# Tuning a minibinder against ribosomal protein uS9

The binder covers a stretch of β-sheet on small ribosomal subunit protein uS9, along with the loops beside it. The strands mix hydrophobic side chains with threonines and basic residues, while the loops include a positively charged turn and a run of glycines.

Target sequence: MSNYNYGTGRRKTSVSRVFIKPGKGDIKVNNKTLEEYFERMTLRQIVLQPLALLNQEGKFDLYVTVAGGGKSGQAGAVRHGLARALEQFNPEFRAEMKKAGFMTRDSRMVERKKYGKPKARKSDQYSKR

Starting minibinder, 93 residues: SLQAQIDALIVLRDAPVKLFLPGVGPDDDDDEEVPEEVLEALSDEEAAAKGYLTRTQVRILDSILSAIGRLMIAQDEQREREAAEASGGAPHQ

Folding the sequences together gives this model.
Amino acid sequence: MSNYNYGTGRRKTSVSRVFIKPGKGDIKVNNKTLEEYFERMTLRQIVLQPLALLNQEGKFDLYVTVAGGGKSGQAGAVRHGLARALEQFNPEFRAEMKKAGFMTRDSRMVERKKYGKPKARKSDQYSKR
Amino acid sequence: SLQAQIDALIVLRDAPVKLFLPGVGPDDDDDEEVPEEVLEALSDEEAAAKGYLTRTQVRILDSILSAIGRLMIAQDEQREREAAEASGGAPHQ
Repeated sequence: MSNYNYGTGRRKTSVSRVFIKPGKGDIKVNNKTLEEYFERMTLRQIVLQPLALLNQEGKFDLYVTVAGGGKSGQAGAVRHGLARALEQFNPEFRAEMKKAGFMTRDSRMVERKKYGKPKARKSDQYSKR
Repeated sequence: SLQAQIDALIVLRDAPVKLFLPGVGPDDDDDEEVPEEVLEALSDEEAAAKGYLTRTQVRILDSILSAIGRLMIAQDEQREREAAEASGGAPHQ
């Protein structure tokens, strides 16, 4: 697989995997065009928000696979996965995307009274898997 | 063939979603979001009872989605290579 960066996105019951590379702006979602898969323009705008925020529209080719939930949840999951793939491509993109809320599923909920073991969290989840 | 592998993986993709989330409709646009930390604290049984994806389910779906994506990329790369050979290929000399 050539020079692809990738990220996994989640929203509600939706999961996405987003592959990106520098290119001419070709986007495929589940082997369909962006317009064929997300017929509502508002959902397409959600998917493209990280690229629009970074002024990178038309500069990346995207391959997206997504499943679960409804189309609205899937669009959010794709946005999340795209943001993670973009951070992998260029870590400098993270600051703007985090400020816009694209790097977390809900930043307000992350700041709630969740105590615990941020370090141990990953150990408990992936200890032997 | 790559297309046959993609088709088989799509069946595997769709089966886990229906099996794991029988009560979730395709047009569920509820904006309530469960924090990742809460989902991480739930056992698979607790998550399933609440209608959420378990961490195991997410890993399975991510693996299937990743495999489909890689095959789609490979398929497009193969098509581009074949098109280049057809247009740039010389007559046998």

At the start, binder helix 4 lies along the sheet, with its L65 against target V15, S16, T65, V66 and A67. Binder helix 1 and several loop residues reach the surrounding surface. Each candidate is made from the working design, the best so far, and compared with it. All structures and outcomes here are computed predictions, untested by experiment.

## Candidate 1: S66A

S66A leaves predicted affinity about where it was. In helix 4, binder S66 hydrogen-bonds to target R17 and rests against it. Alanine keeps the packing but has no hydroxyl for the bond, and binder L65 also loses contact with target A67. The hydrogen bond seems to contribute little, perhaps because water is an equally good partner. The starting sequence remains the working design.

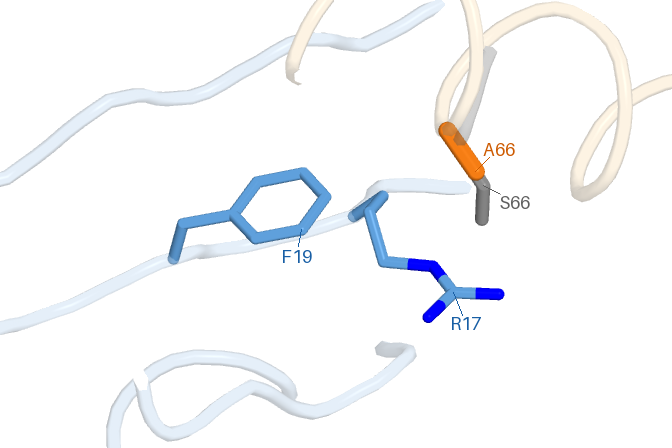
S66A beside target R17 and F19, with the old side chain gray, the new one orange and target residues blue. Throughout, dashed lines are the polar contacts of just the one model drawn; some don't hold up in repeat predictions, and the text doesn't count them.

## Candidate 2: P26I and E40W

The computed outcome of P26I with E40W is no real change in binding. Binder E40, in helix 2, has no lasting target contact, whereas tryptophan lies against target R10, H80 and T104. Binder loop position 26 only grazes the glycine loop with either side chain. The pose shifts and other contacts form, including a salt bridge from binder D29 to target R40. Added contacts need not improve a design, and neither change is kept.

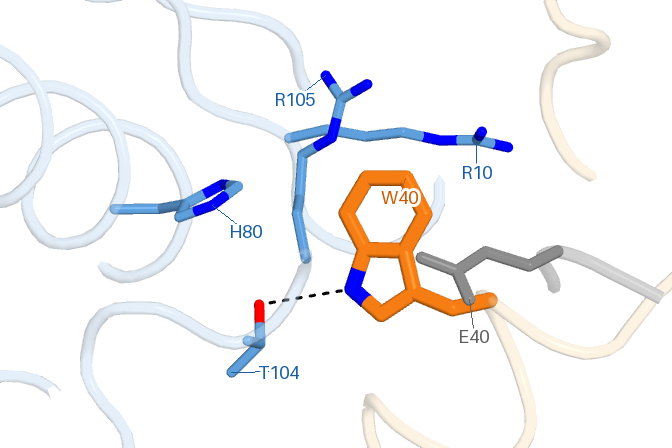
E40W with target R10, H80, T104 and R105, the old binder overlaid on the new pose.

## Candidate 3: V24A and D29L

The V24A and D29L form is predicted to perform on a par with the working design. In the binder's loop, A24 settles against target G69, which valine only brushes, while L29 gives up aspartate's contact with target S72. Binder E40 gains a salt bridge to target R10. These effects may cancel or may each be small. The pair is set aside.

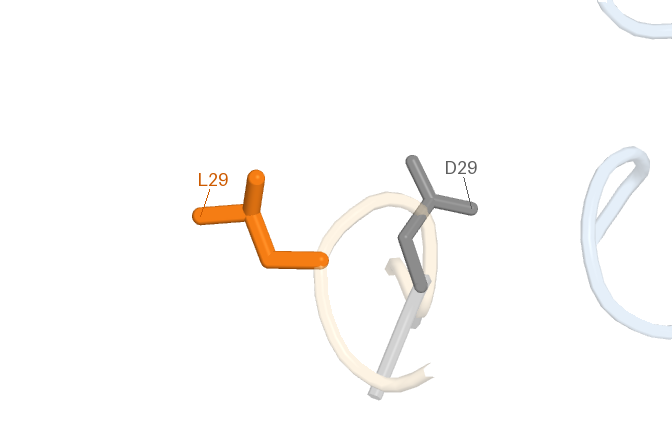
D29L, with no target residue near enough to draw.

## Candidate 4: I10M

With I10M, modelled binding comes out far stronger than for the working design. Binder I10, in helix 1, makes no steady contact, but methionine reaches target N30. Its longer, unbranched and flexible side chain plausibly spans a gap that isoleucine cannot.

Elsewhere, binder E33 gains a salt bridge to target R79 and binder V34 meets target K12, while binder R70 leaves target M1. The benefit belongs to this one change, though part of it may come through those distant adjustments. I10M enters the working design.

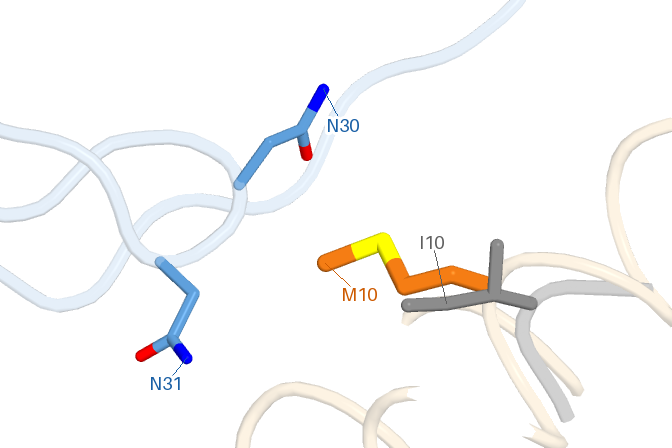
I10M beside target N30 and N31.

## Candidate 5: R55Q

With R55Q, the binder is expected to hold the target just as tightly. Binder R55, in helix 4, has no stable partner on the target, and glutamine only skims target R10. Removing a positive charge near a basic surface can relieve repulsion, but this position seems too loosely engaged to matter. R55 stays.

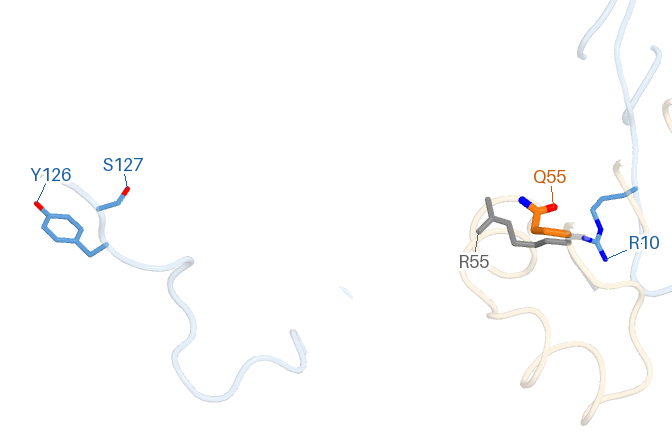
R55Q with target R10, Y126 and S127.

## Candidate 6: L53I and R70T

L53I with R70T worsens predicted affinity. Binder loop residue 53 keeps its backbone hydrogen bonds with target R10 and K12 and its contact with T13, but trades target S14 for V15. In helix 4, T70 removes a positive charge near target R17, yet hardly reaches target F19, against which arginine packs.

Binder E36 also loses its salt bridge to target R84, and binder L39 leaves target R10. The lost contacts may outweigh the relief from repulsion, although neither change can be blamed alone. Both are dropped.

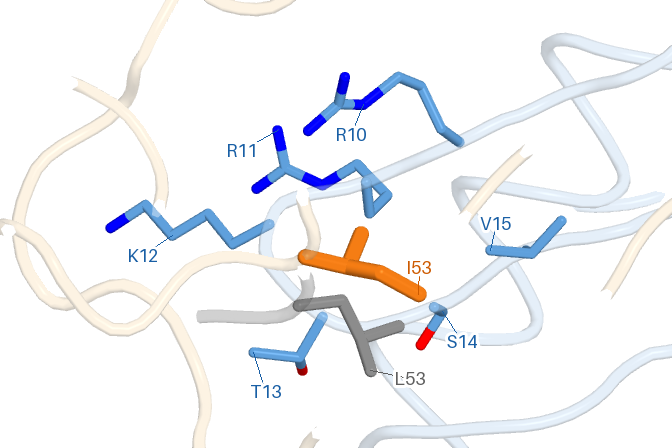
L53I against target residues R10 through V15.

## Candidate 7: S66A

In the design carrying M10, the predicted result of S66A is essentially unchanged binding. The hydrogen bond from binder S66 to target R17 gives way to simple packing by alanine, again suggesting a dispensable hydroxyl. The working design keeps serine.

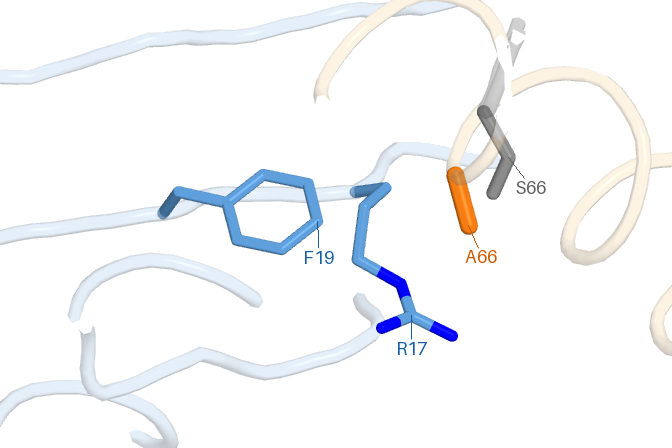
S66A near target R17 and F19.

## Candidate 8: Y52R and I68M

The Y52R and I68M form performs far worse than the working design in the predictions. Binder loop residue Y52 lies against target K12, whereas arginine makes only glancing contact with target T13. An aromatic ring can cover the hydrocarbon stem of lysine, while another positive charge probably suits this basic turn poorly.

In helix 4, M68 touches target T65 just as isoleucine does. The pose shifts, and binder Q3, R13 and L21 lose target N31, A67 and T13, respectively. The contacts point toward position 52, but its effect is not isolated. Neither change is kept.

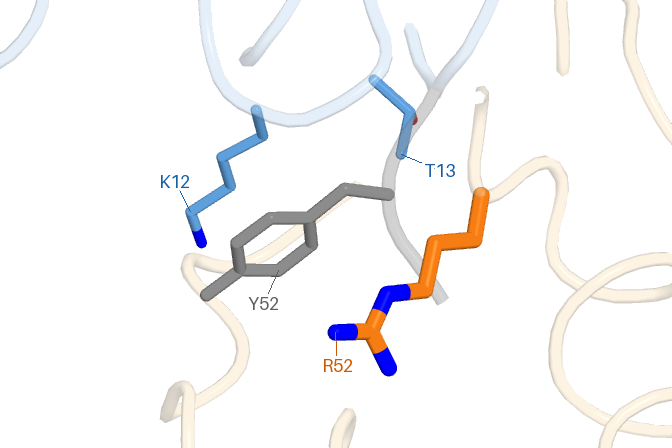
Y52R beside target K12 and T13.

## Candidate 9: L21N and Q75N

With L21N and Q75N, computed binding comes out weaker. In the binder's loop, N21 preserves leucine's contact with target T13 and adds a hydrogen bond to it. In helix 4, the shorter N75 loses glutamine's faint touch on target N31.

Although some contacts form elsewhere, binder D30 and V34 both leave target K12, and binder L53 loses its backbone hydrogen bond with target R10. Loosening around the basic turn may cost more than the new bond returns. The pair is discarded.

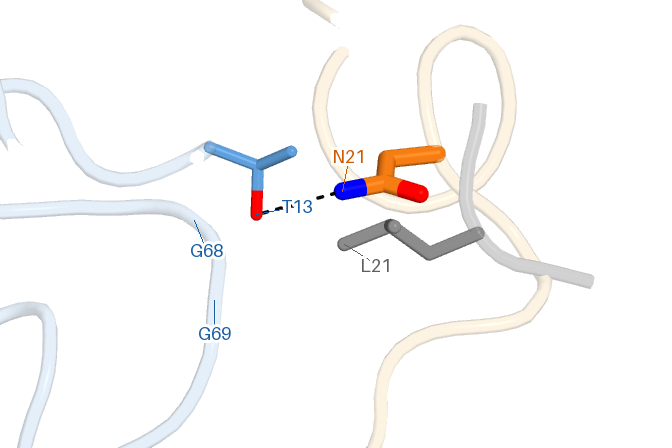
L21N with target T13, G68 and G69.

## Candidate 10: L21I and L61K

With L21I and L61K, the modelled binder appears to bind far less tightly. Binder L21 packs against target T13 and binder L61, in helix 4, against target V15, but their replacements scarcely reach these partners. Isoleucine branches closer to the backbone than leucine, and lysine brings a charge to a hydrophobic spot, so either could spoil the fit.

The pose moves, breaking the salt bridges to target R79 and R84 and separating binder V34 from target K12. Both leucines stay.

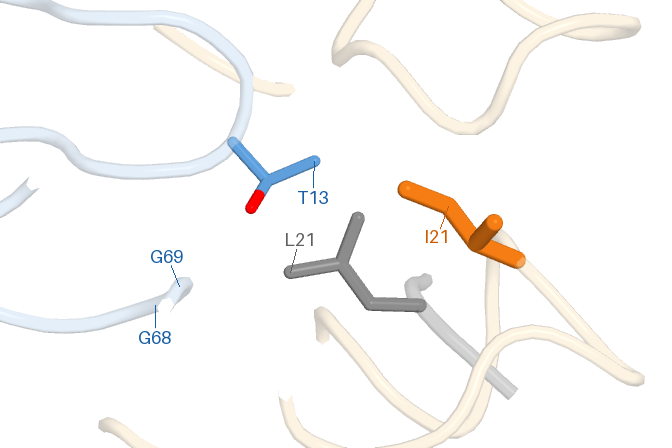
L21I with target T13, G68 and G69.

## Candidate 11: E77V

Predicted affinity is maintained with E77V. Binder E77, in helix 4, hydrogen-bonds to target Y4, while valine finds no regular partner. This polar contact near the target's N-terminus seems to add little. The working design retains E77.

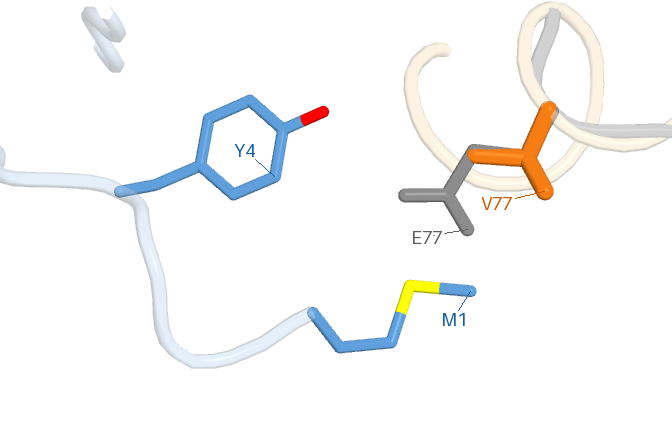
E77V near target M1 and Y4.

## Candidate 12: L2Y and P16K

For L2Y with P16K, the prediction is a gain of affinity. Both positions lie in binder helix 1, and neither has a steady target contact before or after. Elsewhere, binder V17 meets target G68 and binder R70 regains target M1, while binder D30 and M72 lose target K12 and K28, respectively.

The contacts do not explain the gain, though an indirect effect on how helix 1 sits is possible. Both changes join I10M in the working design.

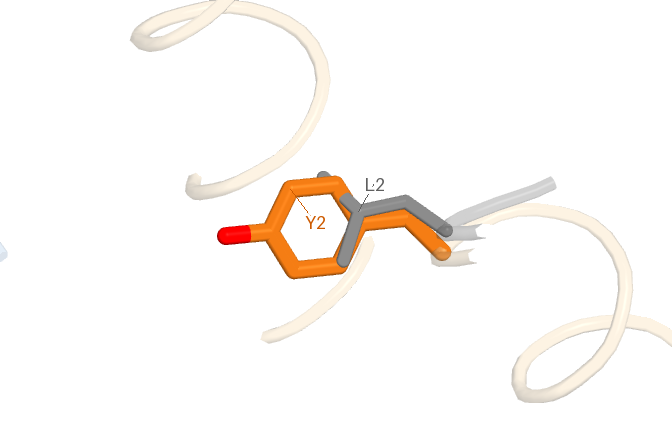
L2Y, with no target residue close enough to show.

## Candidate 13: S66A

On this updated design, S66A leaves predicted affinity level. Binder S66 now simply rests against target R17, and alanine does the same. Either small side chain appears adequate, and serine remains.

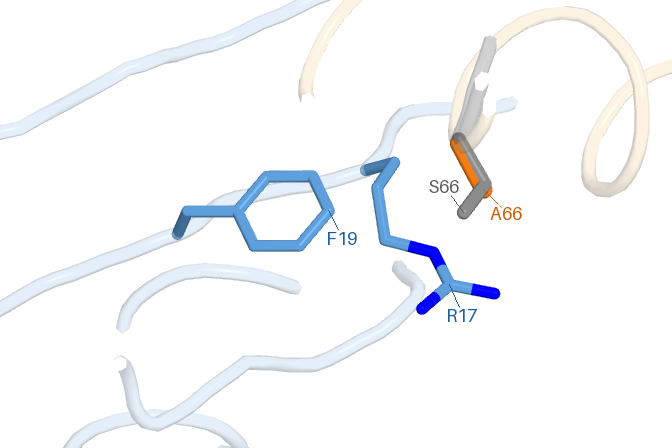
S66A alongside target R17 and F19.

## Candidate 14: L39E and S66M

The expected outcome of L39E with S66M is a loss of binding strength. Binder L39, in helix 2, lies across target R10, R11 and K12, and glutamate exchanges that packing for a salt bridge to target R105. Binder M66 still touches target R17.

Binder E32 gains a backbone hydrogen bond with target K12, but binder E33, V34 and L53 lose target R79, K12 and S14, respectively. An opposite charge may be a poor substitute for a close fit on the basic turn, though methionine's bulk could also contribute. Both changes are dropped.

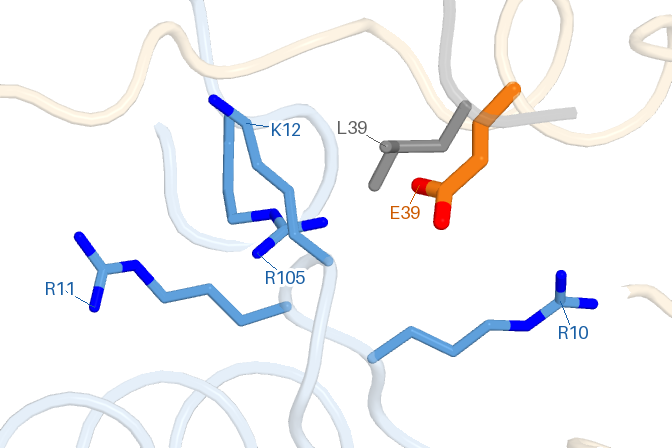
L39E with target R10, R11, K12 and R105.

## Candidate 15: D27E and P35D

The D27E and P35D form is computed to perform about as well as the working design. Neither binder loop position holds the target steadily, with old or new side chains. Binder V24 loses target G69 and binder E36 loses its hydrogen bond to target H80, without evident cost. Extra negative charge with no partner seems to offer little, and the pair is not adopted.

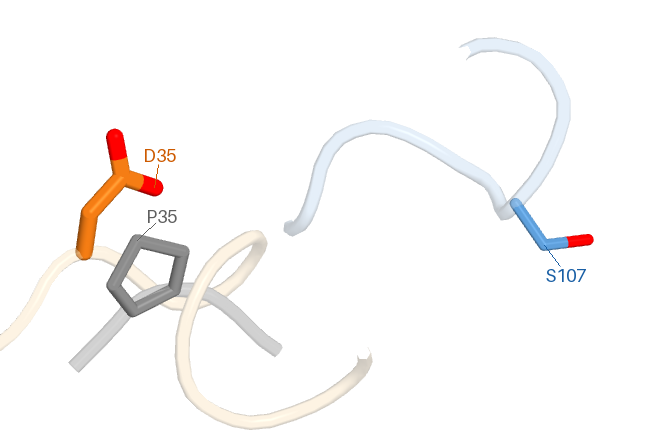
P35D near target S107.

## Candidate 16: R13K

With R13K, predicted binding comes out about equal to that of the working design. Either residue at this helix 1 position leans on target A67, probably through the hydrocarbon stem they share. Binder L21 adds a contact with target G68, to no clear benefit. R13 stays.

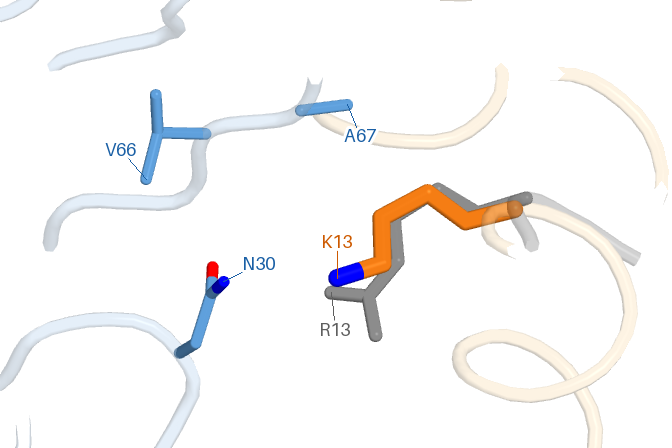
R13K with target N30, V66 and A67.

## Candidate 17: Y52N and M72N

With Y52N and M72N, the binder is predicted to bind less tightly. Binder Y52 packs against target K12, and binder M72, in helix 4, against target N31 and Y63. The short, polar asparagines make only marginal contact at both sites.

The pose shifts, and binder Q3, M10 and V34 lose target N31, N30 and K12, respectively. Lost packing at either changed position could be responsible. Neither change is carried forward.

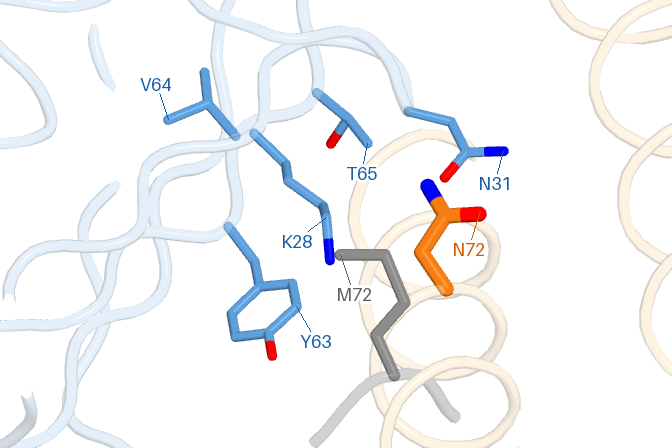
M72N with target K28, N31, Y63, V64 and T65.

## The resulting design: L2Y, I10M and P16K

The best design overall is candidate 12, which carries L2Y, I10M and P16K. It is predicted to bind far better than the starting design, and its interface is modelled with confidence.

Final sequence: SYQAQIDALMVLRDAKVKLFLPGVGPDDDDDEEVPEEVLEALSDEEAAAKGYLTRTQVRILDSILSAIGRLMIAQDEQREREAAEASGGAPHQ

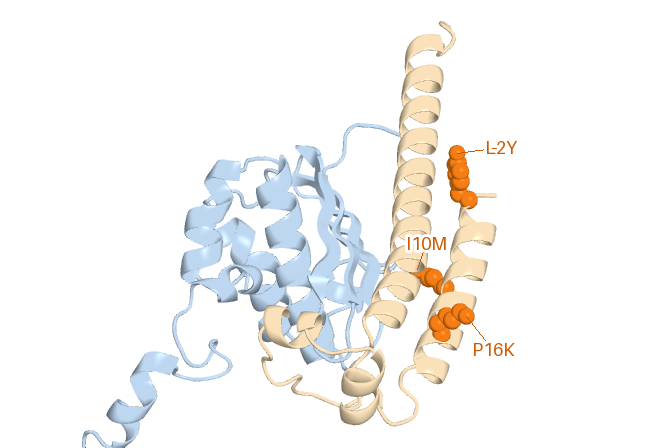
The final complex, with the target pale blue, the binder pale orange and the side chains from L2Y, I10M and P16K as orange spheres.

## What this target wants from a binder

Along the sheet, the predictions favor a hydrophobic helix face. Binder V58, L61 and L65 cover target V15, while binder I68, M72 and I73 extend the packing over target T65, Y63 and F19. Binder D62 and D76 pair with target R17 and K28, though neither aspartate is varied here. The clearest single gain comes from methionine at binder position 10, which reaches target N30.

Around the target's basic turn, R10 to T13, the predictions favor keeping the nonpolar or aromatic binder residues L21, L39, Y52 and L53, with acidic E33 and E36 facing target R79 and R84. The contact between binder V34 and target K12 appears with the large gain and vanishes in several weaker candidates. Binder Y2 and K16 are favored as a pair, for reasons the contacts leave open.

The predictions argue against charged or short polar replacements at binder positions 21, 39, 52, 61 and 72, and even leucine-to-isoleucine swaps at 21 and 53 deserve caution, although all this evidence comes from paired changes. By contrast, R13K, R55Q, S66A and E77V are each tolerated. On this surface, preserving close packing appears to matter more than adding an isolated hydrogen bond or charge.